The starting design is a nanobody set against a phosphate ABC transporter substrate-binding protein from Alteromonadaceae, with its CDR1 along a target loop and its CDR2 and framework over a neighbouring helix. Every structure and binding effect described here is a computer prediction, with no measurement behind it.

Target sequence: MKSHTTFMFLCFYFVMSGVFANEENNAIVVVANTQDRSIQLTRQQVRNLFMGGTVPFDLQAIALPPDNQTRVLFNTKVVGLTESRIQSYWAQMRFTGRKQAPKEADSESMVLKYLEKHEGSVGYLPASISIPDGLTVIYSIR

Starting nanobody: DVQLVESGGGLVQPGGSLRLSCAASESGIRYAEMAWYRQGPGEQRELVAVIVGLTTTAYADSVKGRFTISRDNAKNMVYLLMSNLRPEDTAVYYCNRDDGSPWGQGTQVTVSS

Computed backbone of the complex, before any changes:
């Protein structure tokens, strides 16, 4: 009789712990491979970097693909545009001869691999991902 | 680095149709956009069509309503469906992502009676 009651309470605690962990899944970090580990960007500078605008640093963006949940959150929280508006923007930019959309890695793990190999590269990731020591978080948002 | 191989060109009569294909090697890094260019005899290379993501497209005015760009990301393929072809569409057609990659051989399209 004691063991059944104890297991039931443990199951309830397990469920409550799972709920709290899910609240952190919406946070995003922007991560760079830079020699200057003190770089911090504003939201507007991050937006400019990923939309082909000017930033005071020599950085190149890599993005996640359109169907990725972290990309949806990044577009909402940082860019402030829908996916279709962003794609239309880039399609027009090709005909004006300005800039093209960032390269896309297939997954969060591929973003990390790309960042580790390419100095000056910048990507965004879920805040829950462990960031290797050689990379710098240059912006974060909840 | 992605290699791009064009195919599907040929000789076609005015009003005819062709579908060009562009095969890309896979590297785990996908390009957000792909483009078709063409170069006619004695002409500079010109942008014809672009696709961003899966379905977002834009076209040169000279081909709007006649050409359709599409892609199949699972196969790493980009296509250009050309319809109602005219003699002035005669050119070597190239796919490229305009990132400094070398141009391929292209595929010749000749529209002639």
């Amino acid at each position: 009789m004691k063991s059944h009651t104890t297991f039931m309470f443990l199951c309830f605690y397990f469920v409550m712990s799972g709920v709290f962990a899910n609240e952190e899944n919406n946070a995003i970090v922007v991560v760079a491979n830079t020699q200057d580990r003190s770089i911090q960007l504003t939201r507007q500078q991050v937006r400019n970097l990923f939309m082909g605008g000017t930033v005071p640093f020599d950085l190149q963006a890599i993005a996640l693909p359109p169907d990725n949940q972290t990309r949806v959150l990044f577009n909402t929280k940082v860019v402030g545009l829908t996916e279709s508006r962003i794609q239309s923007y880039w399609a027009q930019m090709r005909f004006t001869g300005r800039k093209q959309a960032p390269k896309e890695a297939d997954s969060e793990s591929m973003v990390l691999k790309y960042l580790e190999k390419h100095e000056g590269s910048v990507g965004y990731l879920p805040a829950s991902i462990s960031i290797p020591d050689g990379l710098t978080v240059i912006y974060s948002i909840r | 680095d992605v290699q791009l191989v064009e195919s599907g060109g040929g000789l076609v009569q005015p009003g005819g149709s062709l579908r060009l294909s562009c095969a890309a090697s896979e590297s785990g890094i996908r390009y957000a956009e792909m483009a078709w260019y063409r170069q006619g005899p004695g002409e500079q290379r010109e942008l014809v069509a672009v696709i961003v993501g899966l379905t977002t497209t834009a076209y040169a005015d000279s081909v709007k309503g006649r050409f359709t760009i599409s892609r199949d990301n699972a196969k790493n393929m980009v296509y250009l469906l050309m319809s109602n072809l005219r003699p002035e569409d005669t050119a070597v057609y190239y796919c490229n992502r305009d990132d400094g990659s070398p141009w391929g051989q292209g595929t010749q399209v000749t529209v002639s009676s």

Residues are numbered sequentially along each chain, without an antibody numbering scheme. In CDR1, Gly28 and Arg30 make backbone hydrogen bonds with the target's Asp106 and Glu104, and Arg30 also forms a salt bridge with Asp106. The target's Arg94 is held by a salt bridge from the binder's Glu33 and a hydrogen bond from its Tyr37. The binder's Leu47, Val50, Val52 and Ala58 together cover Trp90, Ala91 and Phe95 of the target helix. Each variant is compared with the parent sequence, meaning the best design up to that point, and all replacements are in the binder.

Ala35Phe + Asp98Pro changes a CDR1 residue that grazes target Arg94 and a CDR3 residue that grazes Arg94 and Gln100. The variant ranks far lower, and no reliable binding pose emerges. A large ring may not fit where alanine sat, or proline may distort CDR3.

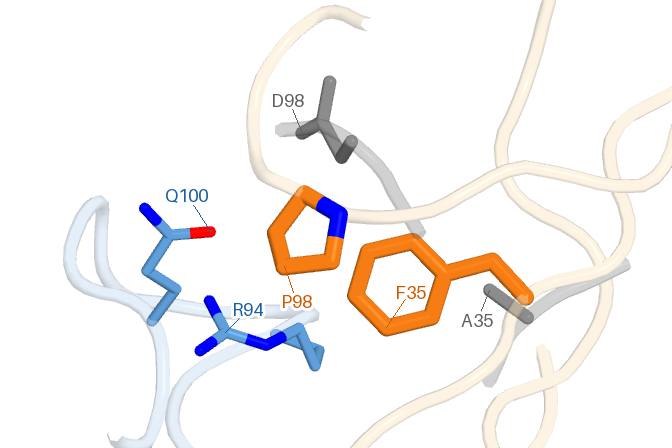
Ala35Phe + Asp98Pro near target Arg94 and Gln100, with old side chains in gray, new ones in orange and target residues in blue. The close-ups each come from a single predicted structure, whose polar contacts are dashed; the text follows the consensus of the predictions, so the two can differ.

Tyr31Asp + Ala32Arg alters two CDR1 residues that rest against target Lys103 and Glu104, respectively. The pair is predicted to be very harmful. Although the new charges look complementary to those neighbours, the complex cannot be modelled with confidence. Losing the ring or crowding the alanine's small space may cost more than charge pairing returns.

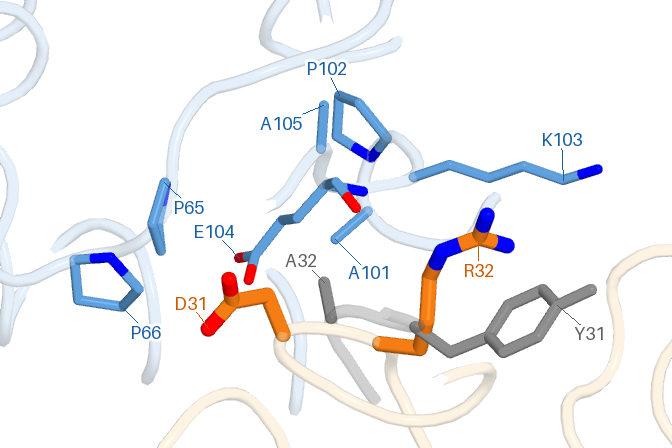
Tyr31Asp + Ala32Arg laid onto the parent's pose, beside target Lys103 and Glu104.

In Ile29His + Asp98Asn, the CDR1 isoleucine gives up its place against target Lys103, Ala105 and Tyr114, while the aspartate had only marginal contacts. The change is predicted to be harmless, with about the same rank, and the parent sequence stays. The pose shifts: His29 hydrogen-bonds to target Glu104, Asn98 to the backbone of target Ala101, and the binder's Arg30 and Tyr31 engage target Asp67. Gly28 and Arg30 lose their original bonds to the loop, so gains and losses seem to cancel.

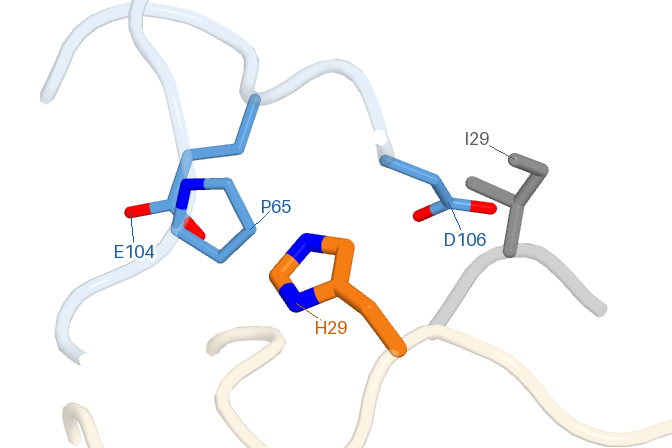
Ile29His with target Pro65, Glu104 and Asp106, the old binder laid onto the new pose.

Ile29Val + Ala58Thr shortens the same isoleucine and enlarges a CDR2 alanine that touches target Ala91 and Phe95. The modelled interaction gets stronger, making this the parent sequence. Val29 lies against target Ile62 and Lys103, Thr58 keeps the Phe95 contact, and the backbone of the binder's Arg97 gains a hydrogen bond to target Arg94, though Val50 loses contact with Ala91. The new bond may contribute, but neither replacement can be credited alone.

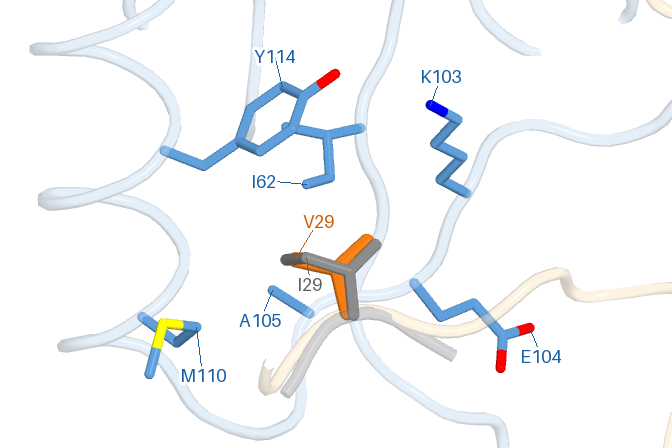
Ile29Val among target Ile62, Lys103, Ala105 and Tyr114.

Leu54Pro + Thr56Phe falls within CDR2, where the leucine has no steady target contact and the threonine touches and hydrogen-bonds to target Gln87. This variant ranks far lower and yields no dependable pose. Phenylalanine lacks the hydroxyl for that bond, and proline may bend the loop unfavourably.

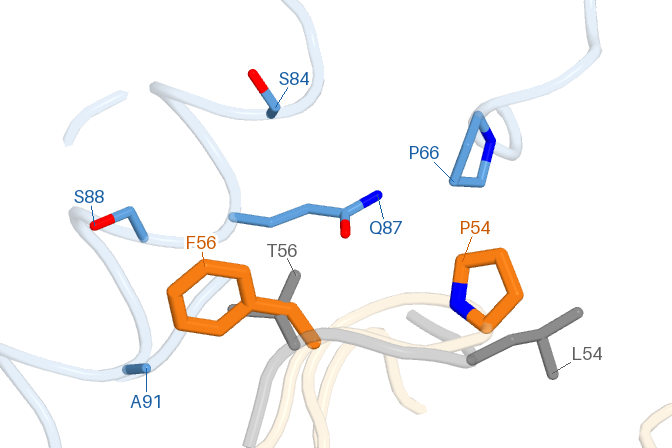
Leu54Pro + Thr56Phe near target Ser84, Gln87 and Ser88.

Ala32Val + Leu54Pro combines that proline with a branched residue in place of the alanine against target Glu104. The predicted effect is very harmful, and the binder's placement is again uncertain. The proline could be responsible, although both larger residues tried at position 32 have also accompanied a loss of the pose.

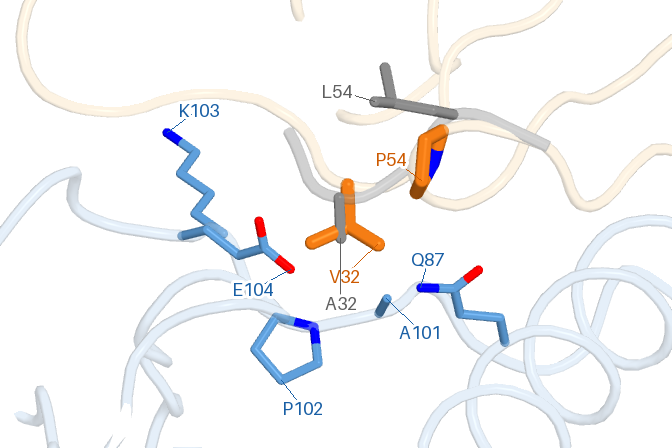
Ala32Val + Leu54Pro with target Gln87, Lys103 and Glu104.

Ala35Thr + Arg97Trp replaces the alanine that brushes target Arg94 and the CDR3 arginine whose backbone bonds to it. The pair is predicted to be helpful and is carried forward. Thr35 remains peripheral, the Trp97 backbone bonds to both Arg94 and Gln100, and the binder's Tyr31 gains a hydrogen bond to target Lys103. Removing a positive charge near Arg94 and Lys103 plausibly helps, or tryptophan may position the CDR3 backbone better.

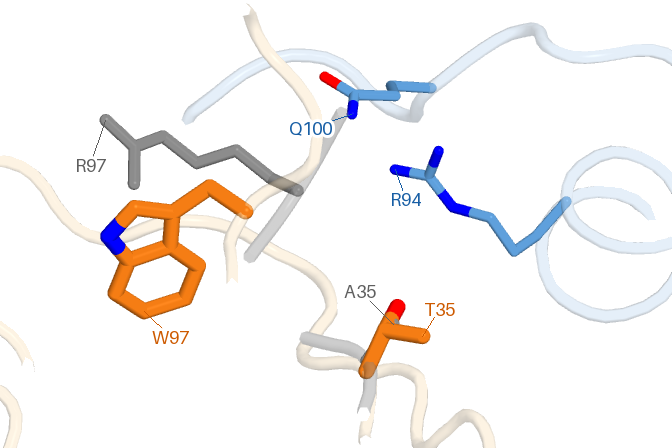
Ala35Thr + Arg97Trp beside target Arg94 and Gln100.

Val29Ile + Tyr31Phe + Thr35Ala + Thr58Asn restores two starting residues and introduces two new ones. In the parent, Val29 touches target Ile62, Lys103, Ala105 and Tyr114, Tyr31 bonds to Lys103, Thr35 skims Arg94, and Thr58 rests on Phe95. The variant ranks higher and becomes the parent sequence. Asn58 hydrogen-bonds to the backbone of target Ala91 while touching both it and Phe95, and Val50 regains its Ala91 contact. Ile29 returns to its starting contacts, and Phe31 stays against Lys103 without a hydroxyl. The asparagine's bond is an attractive explanation, though the four effects cannot be separated.

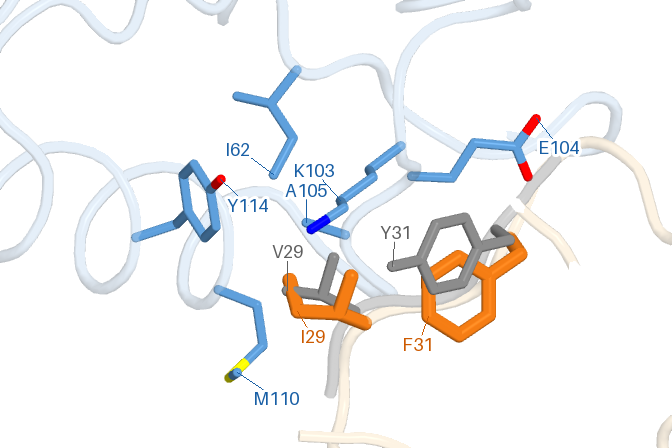
Val29Ile + Tyr31Phe with target Ile62, Lys103, Ala105 and Tyr114.

Thr56Ser + Asn58Val + Tyr59Trp + Asp98Gln changes the residues bonded to target Gln87 and Ala91, along with a CDR2 tyrosine at the edge of Phe95 and the lightly engaged CDR3 aspartate. The modelled interaction gets much weaker. Ser56 keeps its bond, Trp59 stays marginal and Gln98 reaches target Lys103, but Val58 cannot bond to the Ala91 backbone. The binder's Ile29 and Leu47 also lose contact with Lys103 and Arg94, respectively. These losses appear to outweigh the gains, which include a salt bridge from Arg30 to target Asp67.

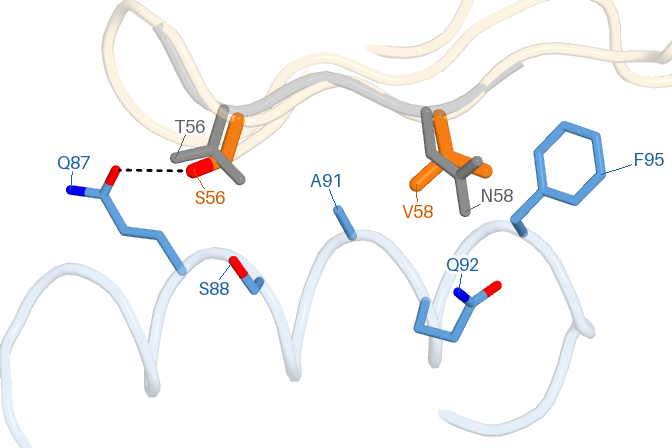
Thr56Ser + Asn58Val along target Gln87, Ala91 and Phe95.

Thr56Phe + Trp97Arg removes the hydroxyl bonded to target Gln87 and the tryptophan whose backbone bonds to Arg94 and Gln100. The result ranks far lower. Phe56 spreads over target Ser84, Gln87 and Ser88 without a hydrogen bond, while Arg97 keeps the backbone bonds but brings its charge close to target Lys103. The lost bond and the repulsion may both count.

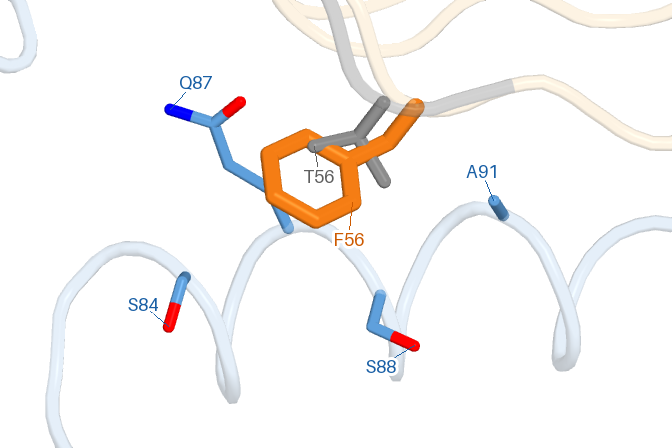
Thr56Phe against target Ser84, Gln87 and Ser88.

Gly28Tyr + Arg30Asn + Val50Leu + Asn58Leu spans both sides of the interface. Gly28 bonds to the backbone of target Asp106, and Arg30 touches Pro65, bonds to Glu104 and pairs with Asp106. Val50 covers target Ala91, Arg94 and Phe95, and Asn58 bonds to Ala91. The combination is predicted to be very harmful. The CDR1 backbone bonds survive, Tyr28 reaches target Met110, and both leucines keep their predecessors' packing partners. However, Asn30 offers only a neutral hydrogen bond to Asp106 and Leu58 offers none to Ala91, which suggests that added bulk is a poor substitute for these polar interactions.

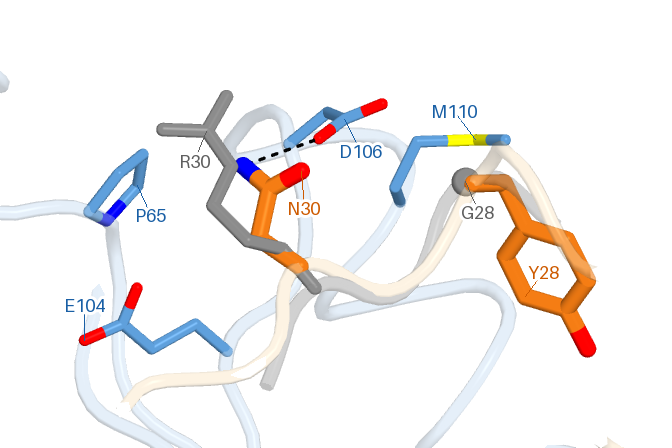
Gly28Tyr + Arg30Asn with target Pro65, Glu104, Asp106 and Met110.

Ile29Val + Leu54Pro trims the side chain against target Lys103, Ala105 and Tyr114 and replaces the CDR2 leucine that has no regular partner. Here the modelled interaction becomes much weaker. Val29 retains only Lys103, and Pro54 just brushes target Gln87. Since valine has appeared in an improved design, whereas every variant with Pro54 has fallen sharply, the proline is the likelier cause.

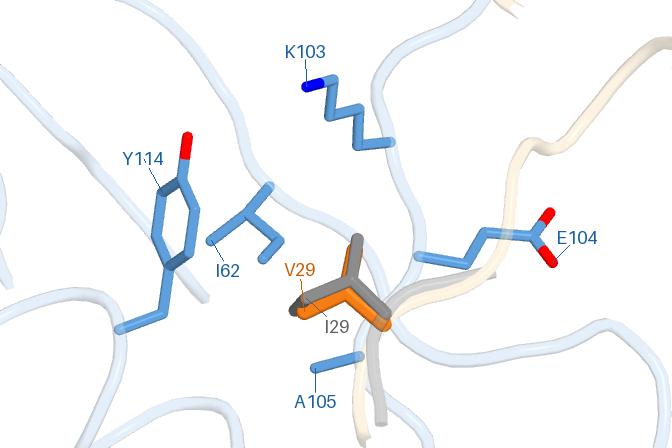
Ile29Val beside target Lys103, Ala105 and Tyr114.

Ile29Val + Trp97Arg makes the same trim and replaces the tryptophan next to target Arg94 and Gln100. It ranks lower. Val29 again loses Ala105 and Tyr114, while Arg97 keeps both backbone bonds and adds a bond to the backbone of target Ala101. That addition apparently does not offset the reduced packing, the returning charge, or both.

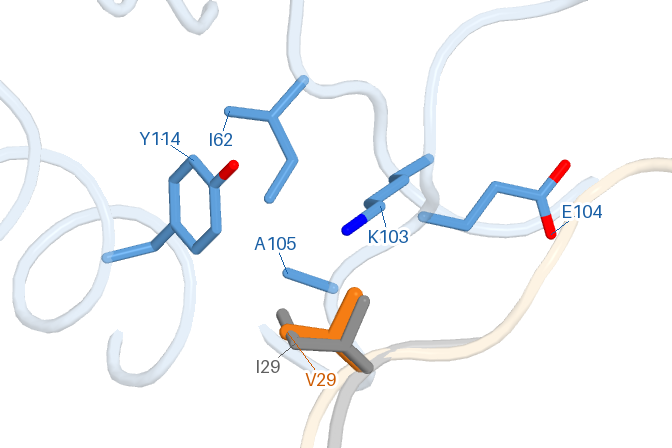
Ile29Val with target Ile62, Lys103, Ala105 and Tyr114.

Trp97Arg + Ser101Arg replaces that tryptophan together with a CDR3 serine that makes no consistent target contact. This is predicted to be harmful. Arg97 keeps its backbone bond to target Arg94 but loses the one to Gln100, and Arg101 sits near target Lys103. Extra positive charge seems poorly suited to this already basic patch.

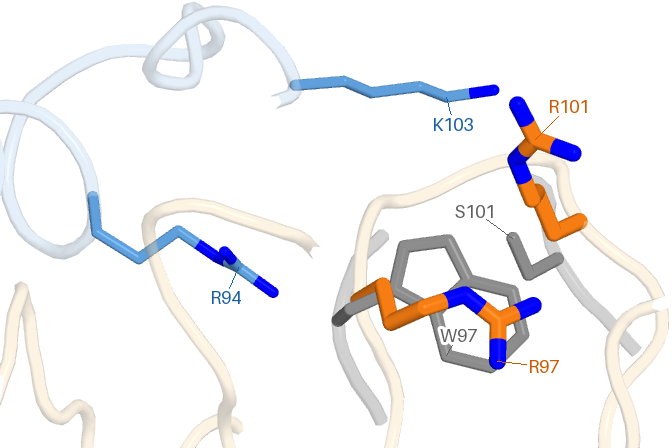
Trp97Arg + Ser101Arg near target Arg94 and Lys103.

Tyr59Phe + Asp98Glu makes conservative changes to residues at the fringe of target Phe95 and of Arg94 and Gln100, respectively. The modelled interaction is essentially unchanged, so the parent sequence is kept. Phe59 remains marginal, while the longer Glu98 forms a salt bridge with target Lys103. A bridge between flexible side chains may gain little once their loss of water and freedom is paid for.

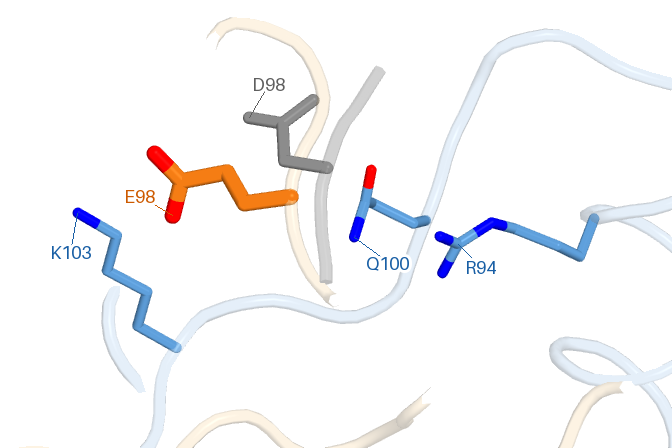
Asp98Glu with target Arg94, Gln100 and Lys103.

Glu33Gly + Thr56Phe + Asn58Asp + Trp97Arg begins with the glutamate that pairs with target Arg94, touches Gln100 and bonds to the Ala101 backbone. The other three positions bond to target Gln87, to Ala91, and to Arg94 and Gln100. The variant ranks far lower, with no trustworthy pose. Glycine cannot form the salt bridge, and aspartate cannot donate a hydrogen bond as asparagine does, but too much changes to single out a cause.

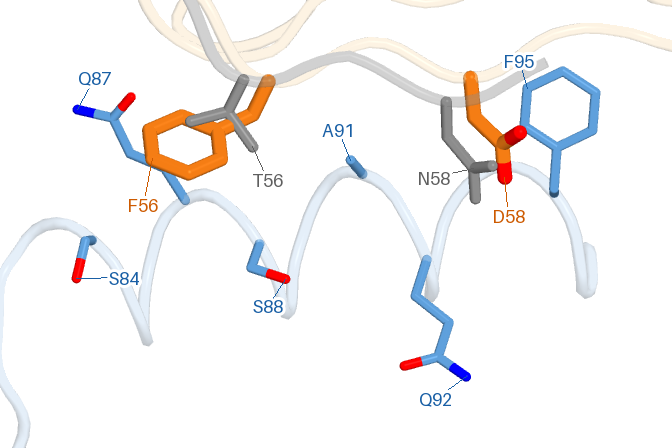
Thr56Phe + Asn58Asp near target Gln87, Ala91 and Phe95.

Ser27Leu + Gly28Asp changes a CDR1 serine that grazes target Met110 and the glycine bonded to the Asp106 backbone. The prediction is very harmful, and the binder has no well-defined placement. Because Tyr28 preserved that backbone bond, repulsion between Asp28 and target Asp106 is a likelier explanation for the lost pose than size alone, though Leu27 may contribute.

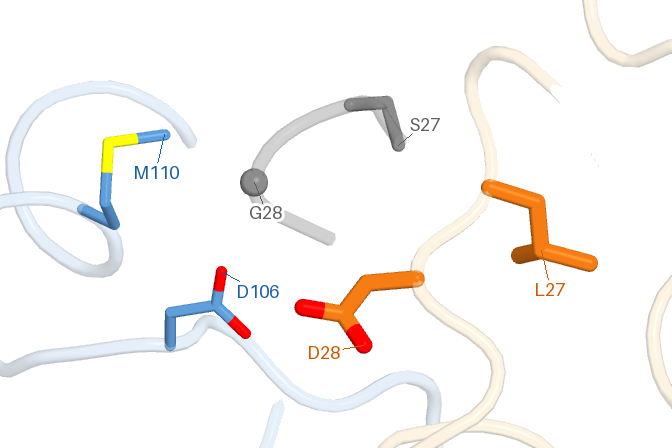
Ser27Leu + Gly28Asp laid onto the parent's pose, near target Asp106 and Met110.

The best design overall is the parent sequence produced by Val29Ile + Tyr31Phe + Thr35Ala + Thr58Asn. Its net difference from the start is Tyr31Phe + Ala58Asn + Arg97Trp. It ranks far higher than the start, and its interface is predicted with confidence.

Final nanobody: DVQLVESGGGLVQPGGSLRLSCAASESGIRFAEMAWYRQGPGEQRELVAVIVGLTTTNYADSVKGRFTISRDNAKNMVYLLMSNLRPEDTAVYYCNWDDGSPWGQGTQVTVSS

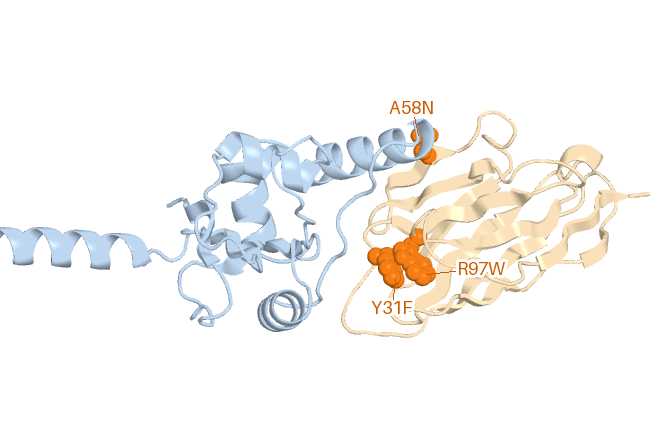
The final complex, with the target in pale blue, the binder in pale orange and the side chains that differ from the start as orange spheres.

Along the target loop, the predictions favor a CDR1 that pairs backbone to backbone with Glu104 and Asp106. The preferred binder residues there are Gly28, an aliphatic Ile29 reaching target Ala105 and Tyr114, a positive Arg30 for Asp106, an aromatic ring at 31 against Lys103, and a small Ala32. Over the helix, they favor keeping the binder's Glu33 and Tyr37 on target Arg94, with hydrophobic Leu47, Val50 and Val52 covering the surface from Trp90 to Phe95. Small polar side chains complete this side, with Thr56 bonding to target Gln87 and Asn58 to the Ala91 backbone, while CDR3 does best with the uncharged Trp97.

They argue against proline at binder position 54, phenylalanine at 56, larger residues at 32, purely aliphatic substitutes for Asn58, an acid facing target Asp106, and added positive charge in CDR3 near target Lys103. All of these preferences are inferred from replacements made in combination, so each remains provisional until tried alone.